Researcher: The target is a protein from Halobacteria annotated as pyrrolo-quinoline quinone, possibly a single domain of it, and the binder is a nanobody.

Target sequence: MLTISGETHTLRHSIGDVLETEEIILVKLNPESGEYDSRNVLGFDPTGTKVWESEVPEKDTRHTFSGIALRDGEIIGRSWNNHWYAIDPETGALDDRGFAGK

Starting design: QLQLQESGPGLVKPSETLSLTCTVSGGSVSIRGYSWGWIRQPPGKGLEWIGHIFYRGTTVYNPSLENRVTISVDTSKNQFSLKLSSVTAADTAVYYCARNSGGSVGDISSTVRGQGTLVTVSS

This is the structural model for those sequences.
Amino acid sequence: MLTISGETHTLRHSIGDVLETEEIILVKLNPESGEYDSRNVLGFDPTGTKVWESEVPEKDTRHTFSGIALRDGEIIGRSWNNHWYAIDPETGALDDRGFAGK
Amino acid sequence: QLQLQESGPGLVKPSETLSLTCTVSGGSVSIRGYSWGWIRQPPGKGLEWIGHIFYRGTTVYNPSLENRVTISVDTSKNQFSLKLSSVTAADTAVYYCARNSGGSVGDISSTVRGQGTLVTVSS
Repeated sequence: MLTISGETHTLRHSIGDVLETEEIILVKLNPESGEYDSRNVLGFDPTGTKVWESEVPEKDTRHTFSGIALRDGEIIGRSWNNHWYAIDPETGALDDRGFAGK
Repeated sequence: QLQLQESGPGLVKPSETLSLTCTVSGGSVSIRGYSWGWIRQPPGKGLEWIGHIFYRGTTVYNPSLENRVTISVDTSKNQFSLKLSSVTAADTAVYYCARNSGGSVGDISSTVRGQGTLVTVSS
């Protein structure tokens, strides 16, 4: 169960990560084993209203975020497709930061 | 030096509310980048996370407990608390308060924990 500013949310998957900024609360969902969700980062405004779900990248084969973090003032996500993305906190738009695999 | 100390009754009657407080010293409950939460270990079982409260007040609860759990912060006392309603014998456990870094939910391996307090649910 997720609660933001008194608003309770039912989500389609379990919660893996929460990041809070001044303008947005990001929630990364964990799909069940063997599933993936190409829009699995949700943006909520500080009042608890969902305002976006993360953009589906053009290279969406096996795309699901495995983690998110705040790095140098940016929100960075690692995908199962082995790319890093910057996530725009206002819109959920992605900036592909390149291959992060081995 | 950050220290976390659990306090509260060690014996709770069935159907009542278990209530614990964590007092934080050597750090602030309001500090950015951390969440504050509770973990428990029932006798003979592994650790189970209960829930987290993040520095802006967002809460996430373990689905198995979510309708019985409230976690809250009192910044004026530098404390956070657990209330678990409608307890049964299955809620007997050692309860730990904890600080987590980063945004990870349910990851008990990277927490800073208190010493723990045994709470027994018994008539």

How does the nanobody sit?

Modeller: All structures and outcomes here are computed predictions about the interface, not measurements. Numbering runs sequentially along each chain, without an antibody scheme.

In CDR2, F54 rests against target V18 and E20. The backbones of Y55, R56 and T58 hydrogen bond to that glutamate, as does the T58 side chain. Binder T59 and Y61 pair backbone to backbone with target T3 and M1, binder V60 touches target I15, and framework E66 also reaches target M1. In CDR3, G103 and V105 form backbone hydrogen bonds with a target strand at V18 and G16. Each trial is compared with the parent, the best design so far.

Researcher: What does the replacement F54Y do?

Modeller: Its predicted effect is negative. Tyrosine still lies against target V18 and E20, and binder R32 gains contact with target E22, so the contacts do not explain the loss. Possibly the added hydroxyl is costly to bury there. F54 stays.

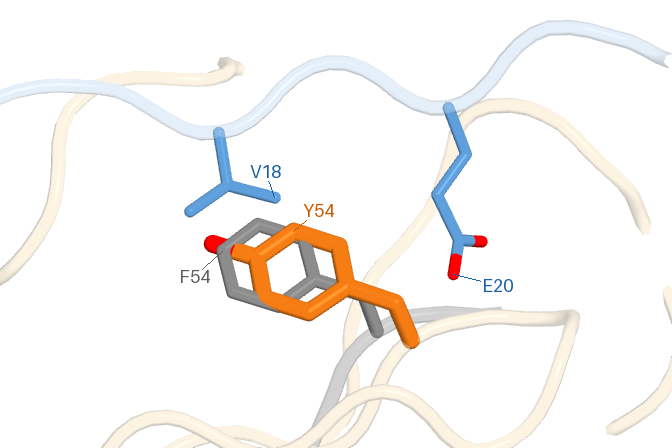
F54Y beside target V18 and E20, with the old side chain in gray, the new one in orange and target residues in blue. Each close-up shows one of several predicted models, with close polar atoms joined by dashes; the discussion ignores those that don't recur across predictions.

Researcher: What about Y55K, T58S, T59S and V105W together?

Modeller: They are predicted to destabilize the complex greatly. In the parent these positions engage target E20, T3 and the stretch from I15 to D17, but the variant cannot be placed reliably. No single replacement can be blamed, and none is kept.

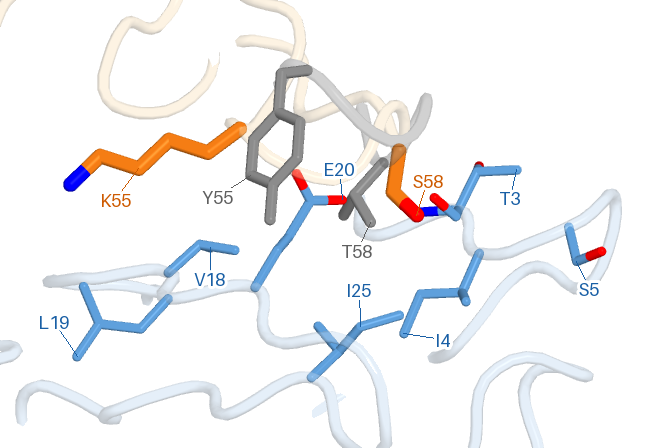
T58S and Y55K, laid onto the parent's pose, with target T3, I4, S5, V18, L19, E20 and I25.

Researcher: And G57N, in CDR2?

Modeller: The predicted effect is neutral. Asparagine, like glycine, only grazes target T3 and E20, so its amide seems to find no useful partner. The parent stands.

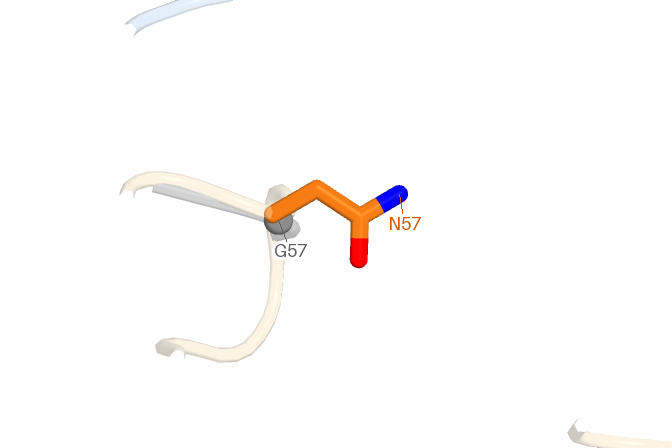
G57N, with no target residue near enough to draw.

Researcher: How does V105Q in CDR3 fare?

Modeller: The predicted effect is strongly negative. Valine lies across target I15, G16 and D17, while the glutamine variant has no dependable placement. A compact, beta-branched side chain favors strand geometry and nonpolar packing, and flexible, polar glutamine may supply neither.

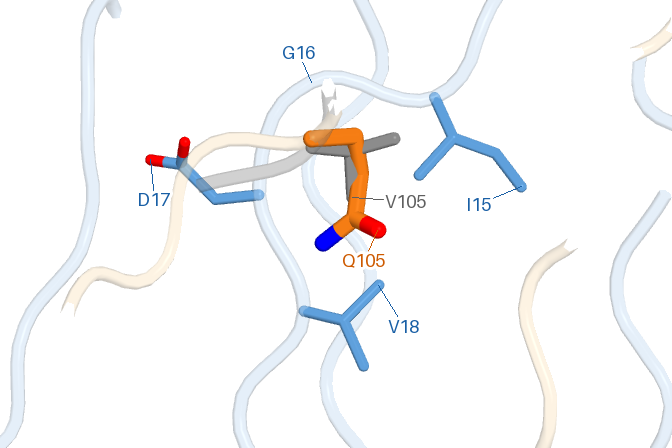
V105Q with target I15, G16, D17 and V18.

Researcher: And V105E?

Modeller: This too is predicted to destabilize the complex greatly. The binding pose is again uncertain, so no new contacts can be trusted. Glutamate probably shares glutamine's drawbacks, and it would bring a negative charge near target D17. Valine stays.

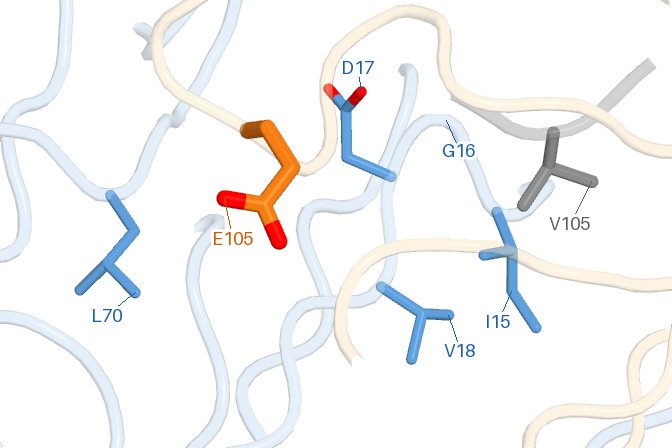
V105E, laid onto the parent's pose, with target I15, G16, D17, V18 and L70.

Researcher: What happens with R56Q in CDR2?

Modeller: Predicted stability is about unchanged. The backbone bond and packing with target E20 persist, while contact with target E22 gives way to a hydrogen bond to the backbone of target T21. The positive charge appears dispensable, though the parent keeps arginine.

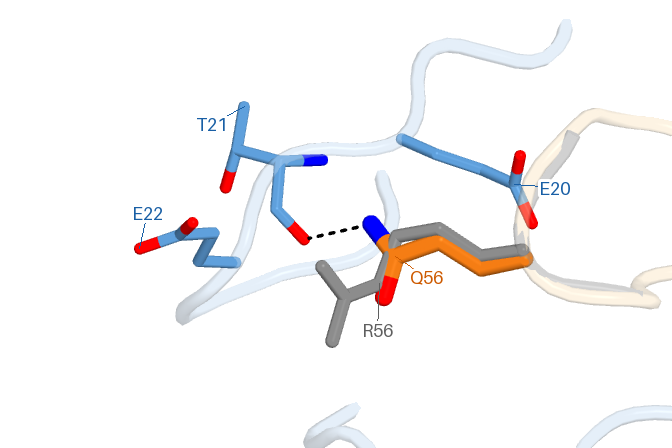
R56Q with target E20, T21 and E22.

Researcher: What about S104H in CDR3?

Modeller: The predicted effect is neutral. Serine only brushes target G16 and D17, whereas histidine hydrogen bonds to D17. Such a bond may do little more than replace one to water. It is not carried forward.

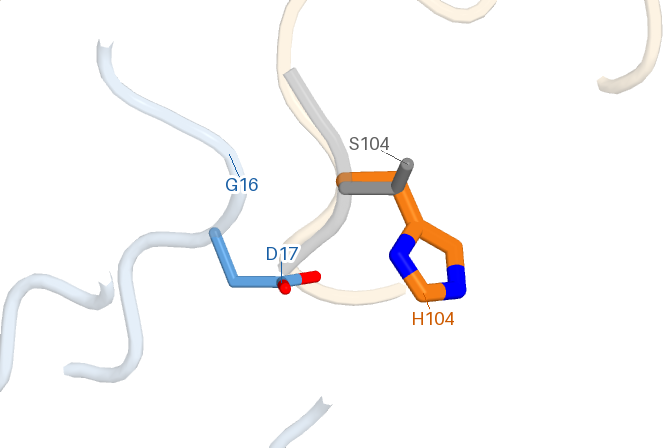
S104H with target G16 and D17.

Researcher: And Y61I, at the end of CDR2?

Modeller: It is predicted to stabilize the complex, and it joins the parent. Isoleucine keeps both the backbone pairing and the packing with target M1, while binder E66 loses its hydrogen bond to that residue. No added contact explains the gain. A smaller, strand-favoring side chain may simply suit this pairing beside a methionine.

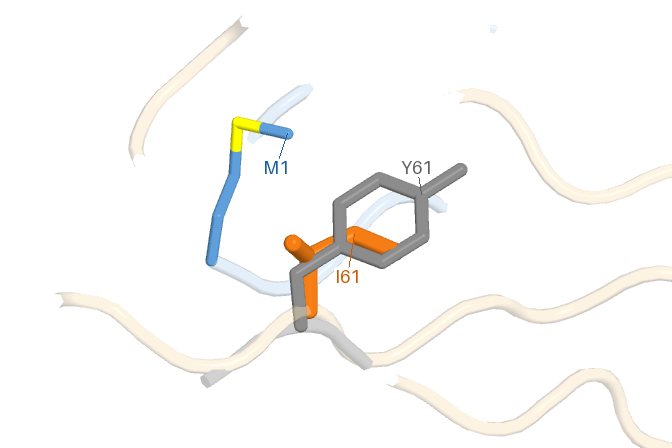
Y61I beside target M1.

Researcher: What do R32S, G103N, S104R and V105Y do together?

Modeller: Their predicted effect is negative. In CDR1, serine gives up the salt bridge and packing that the parent's R32 has with target E22. Binder Y105 keeps its backbone bond but loses valine's packing, and R104 stays marginal. Binder N103 adds contact with target D17 and a hydrogen bond to the backbone of target I68. The losses apparently outweigh these gains, though their shares are unknown, and the set is dropped.

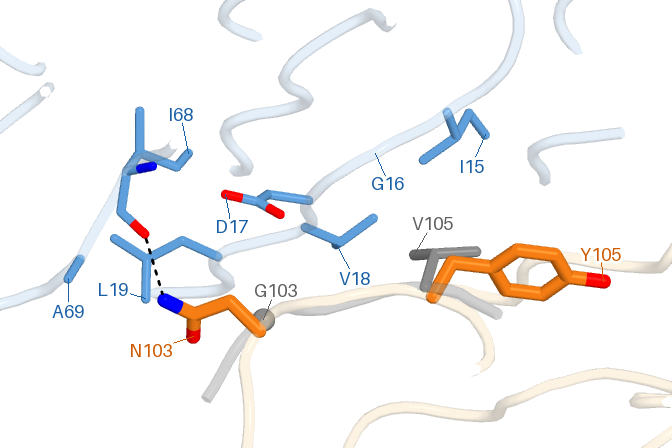
G103N and V105Y with target I15, G16, D17, V18, L19, I68 and A69.

Researcher: How about Y55H in CDR2?

Modeller: It leaves predicted stability about the same. Histidine loses tyrosine's packing against target E20 but retains the backbone hydrogen bond, suggesting that the main chain matters more here than the ring's contact. Y55 remains.

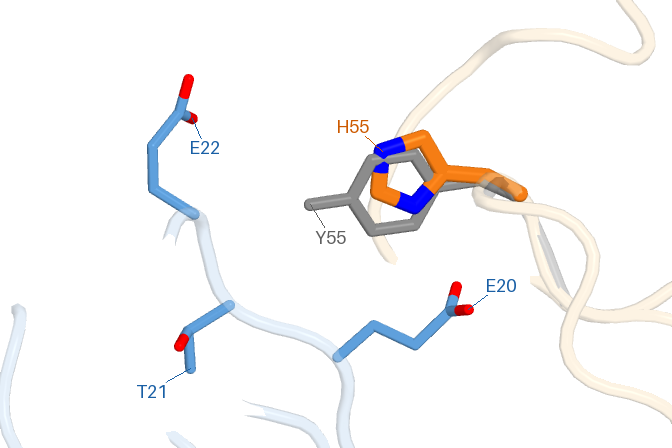
Y55H with target E20, T21 and E22.

Researcher: And S109D, further along CDR3?

Modeller: The predicted effect is neutral, and the parent stands. Neither residue makes lasting contact with the target, so the new charge probably has little to act on.

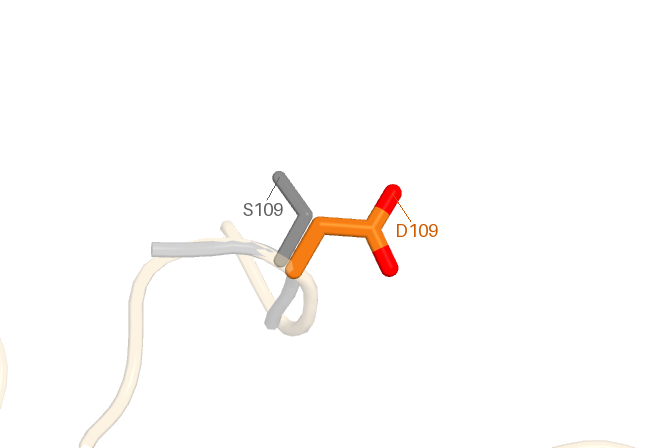
S109D, with no target residue within drawing range.

Researcher: What does W36L in CDR1 do?

Modeller: The predicted effect is positive, so the parent now carries L36 and I61. Neither tryptophan nor leucine touches the target consistently, and binder R32 loses its salt bridge with target E22. The contacts leave the gain unexplained. An indirect change in how the nanobody supports its loops is one possibility.

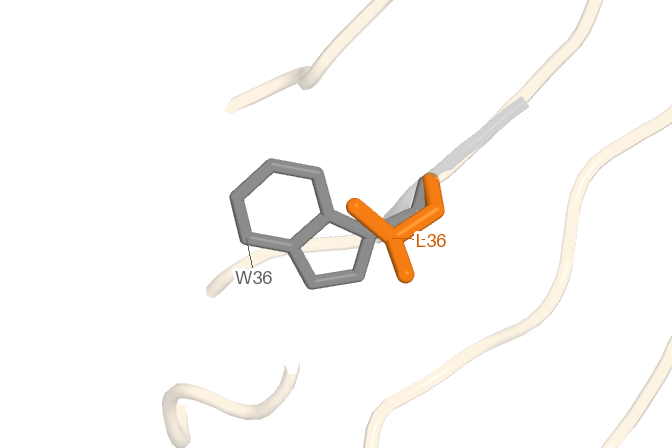
W36L, with no target residue close enough to show.

Researcher: What about F54L, I61Y, S104T and D107N?

Modeller: That combination is predicted to destabilize the complex greatly. Binder L54 still meets target V18 and E20, but the restored Y61 lacks the backbone bond to target M1. Binder T58 loses its backbone bond to target E20, and binder R56 and V60 lose packing with target E22 and I15. Binder T104 gains a bond to target D17, while N107 has no regular partner. CDR2 seems to loosen broadly, and the parent is retained.

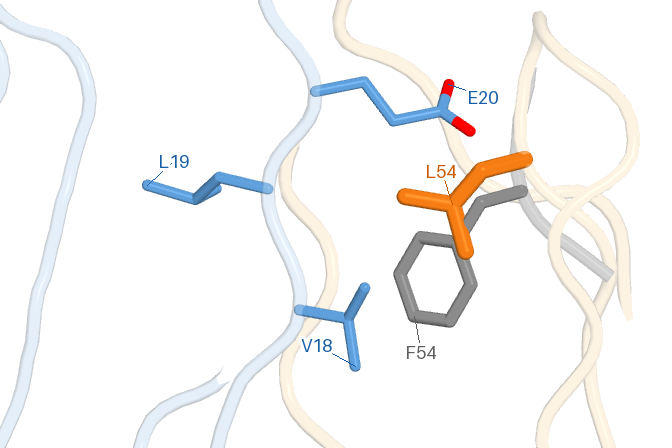
F54L with target V18, L19 and E20.

Researcher: And F54S alone?

Modeller: The predicted effect is strongly negative. Serine hydrogen bonds to target E20 but gives up the ring's packing against V18 and E20. Binder Y55 and R56 also lose their backbone bonds to E20, and R56 its packing with target E22. The ring probably helps hold the loop around the glutamate, which a new polar bond cannot make up for.

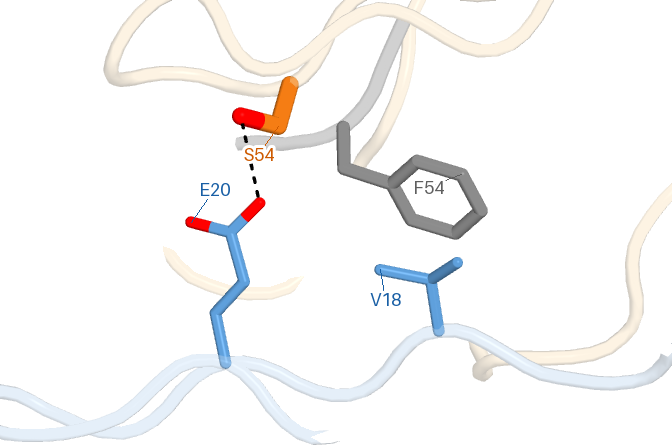
F54S with target V18 and E20.

Researcher: How do F54L, R56L, G103L and G106D fare together?

Modeller: The net predicted effect is neutral, so the parent stays. Binder L54 keeps the same partners, L56 lies along target E20, T21 and E22, and L103 reaches target L19, I68 and A69 with its backbone bond intact. Binder D106 bonds to target N30, G57 gains a backbone bond to target E20, and R32 regains its salt bridge. Binder V105 trades contact with target D17 for V18. Gains and costs may be cancelling within the set.

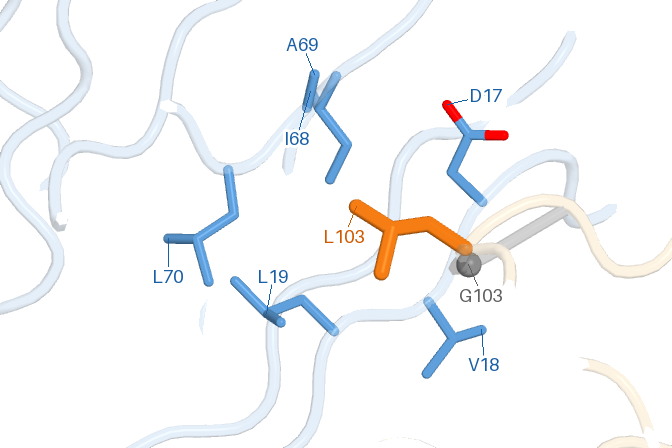
G103L with target D17, V18, L19, I68, A69 and L70.

Researcher: What does F54L do by itself?

Modeller: It is predicted to destabilize the complex. Leucine still touches target V18 and E20, but binder T58 loses its backbone bond to E20 and binder V60 leaves target I15. Being nonpolar is apparently not enough without the flat ring's shape. This also suggests that the other replacements in the previous trial together offset a cost at 54.

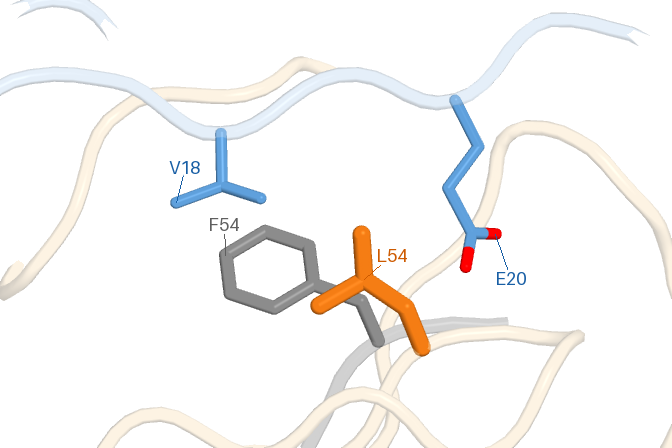
F54L beside target V18 and E20.

Researcher: And F54L with R56G, S104T and D107N?

Modeller: The predicted effect is negative. Binder T58 and V60 suffer the same losses as with F54L alone, and G56 retains only its backbone bond to target E20. Binder T104 bonds to target D17, R32 reaches target T21 and E22, and V60 finds target V18, while N107 stays unengaged. Those additions do not appear to compensate, and nothing is kept.

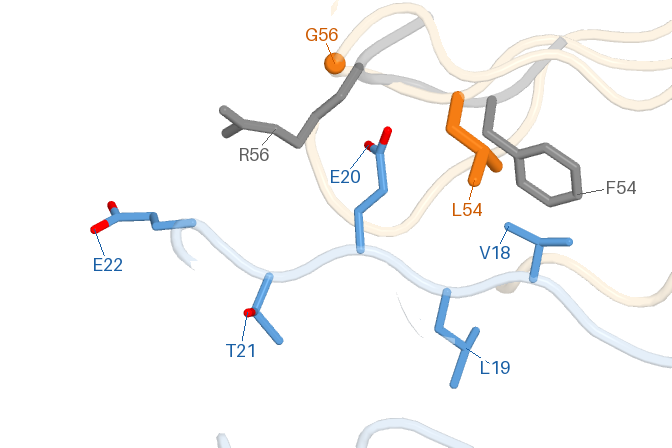
R56G and F54L with target V18, L19, E20, T21 and E22.

Researcher: What about R56L, S101E, G103F and S109D?

Modeller: These are predicted to stabilize the complex, and all four enter the parent. Binder F103 keeps the backbone bond to target V18 and covers target L19 and A69, nonpolar surface that glycine cannot reach. Binder L56 rests against target E20 and T21, giving up arginine's contacts with E22, and G57 gains a backbone bond to target E20. Binder E101 and D109 make no persistent contact. Positions 56 and 103 are the likeliest contributors, but neither replacement is isolated.

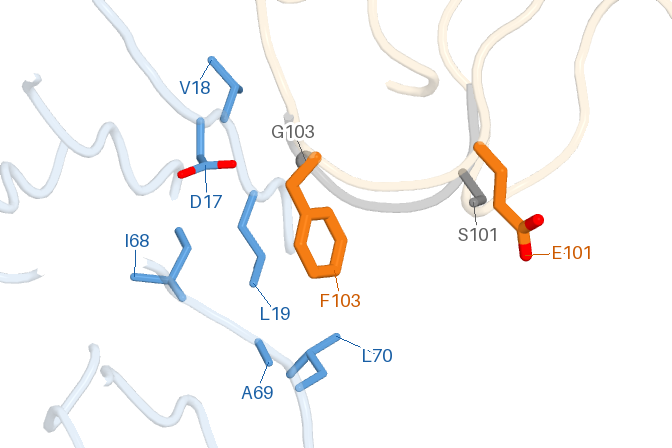
G103F and S101E with target D17, V18, L19, I68, A69 and L70.

Researcher: How does L56H compare?

Modeller: Its predicted effect is negative. Histidine keeps the backbone bond and packing with target E20 but loses target T21, and binder G57 loses its bond to E20. In this parent, leucine seems to seat the loop better, so it stays.

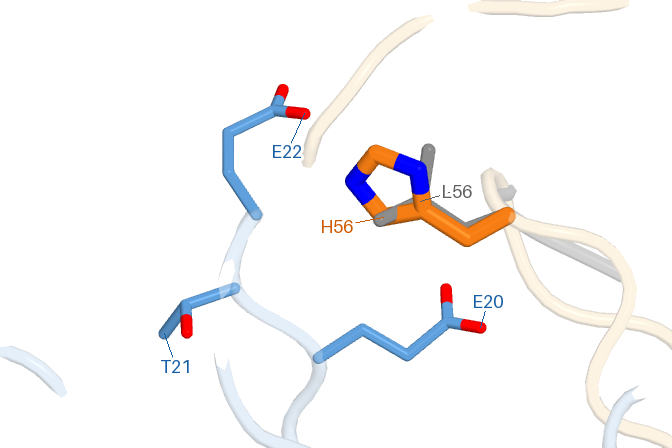
L56H with target E20, T21 and E22.

Researcher: Which design is best overall?

Modeller: The one carrying W36L, R56L, Y61I, S101E, G103F and S109D. Relative to the start, their predicted effect is strongly positive, and the interface is modelled with confidence.

Final design: QLQLQESGPGLVKPSETLSLTCTVSGGSVSIRGYSLGWIRQPPGKGLEWIGHIFYLGTTVINPSLENRVTISVDTSKNQFSLKLSSVTAADTAVYYCARNEGFSVGDIDSTVRGQGTLVTVSS

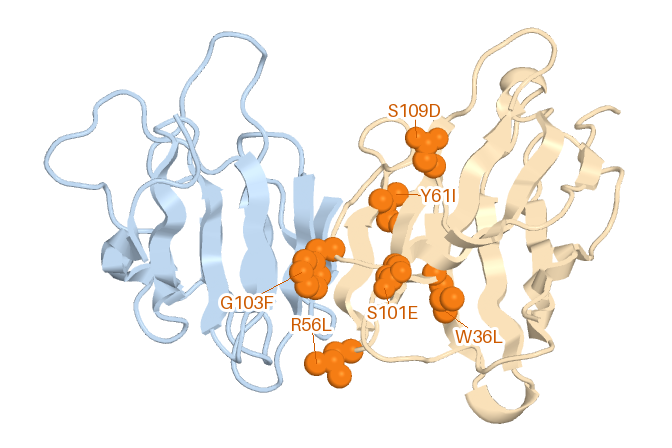
The whole final complex, with the target in pale blue, the binder in pale orange and side chains that differ from the start as orange spheres.

Researcher: What does this target want from a binder?

Modeller: The predictions favor backbone pairing from binder 59, 61, 103 and 105 to target T3, M1, V18 and G16, with the backbone of binder 55 to 58 and the T58 hydroxyl gathered around target E20. Beside those bonds they favor well-fitting nonpolar side chains: phenylalanine at 54, isoleucine at 61 and valine at 105. Leucine is preferred to histidine at 56, and leucine at 36 helps without a direct contact. Phenylalanine at 103, over target L19 and A69, is supported only as part of a group.

They argue against glutamine or glutamate at binder 105, and against tyrosine, leucine and especially serine at 54. Large aromatics at 105 are suspect too, though seen only in combinations. An extra hydrogen bond or salt bridge to target D17 or E22 is no reliable route to greater predicted stability.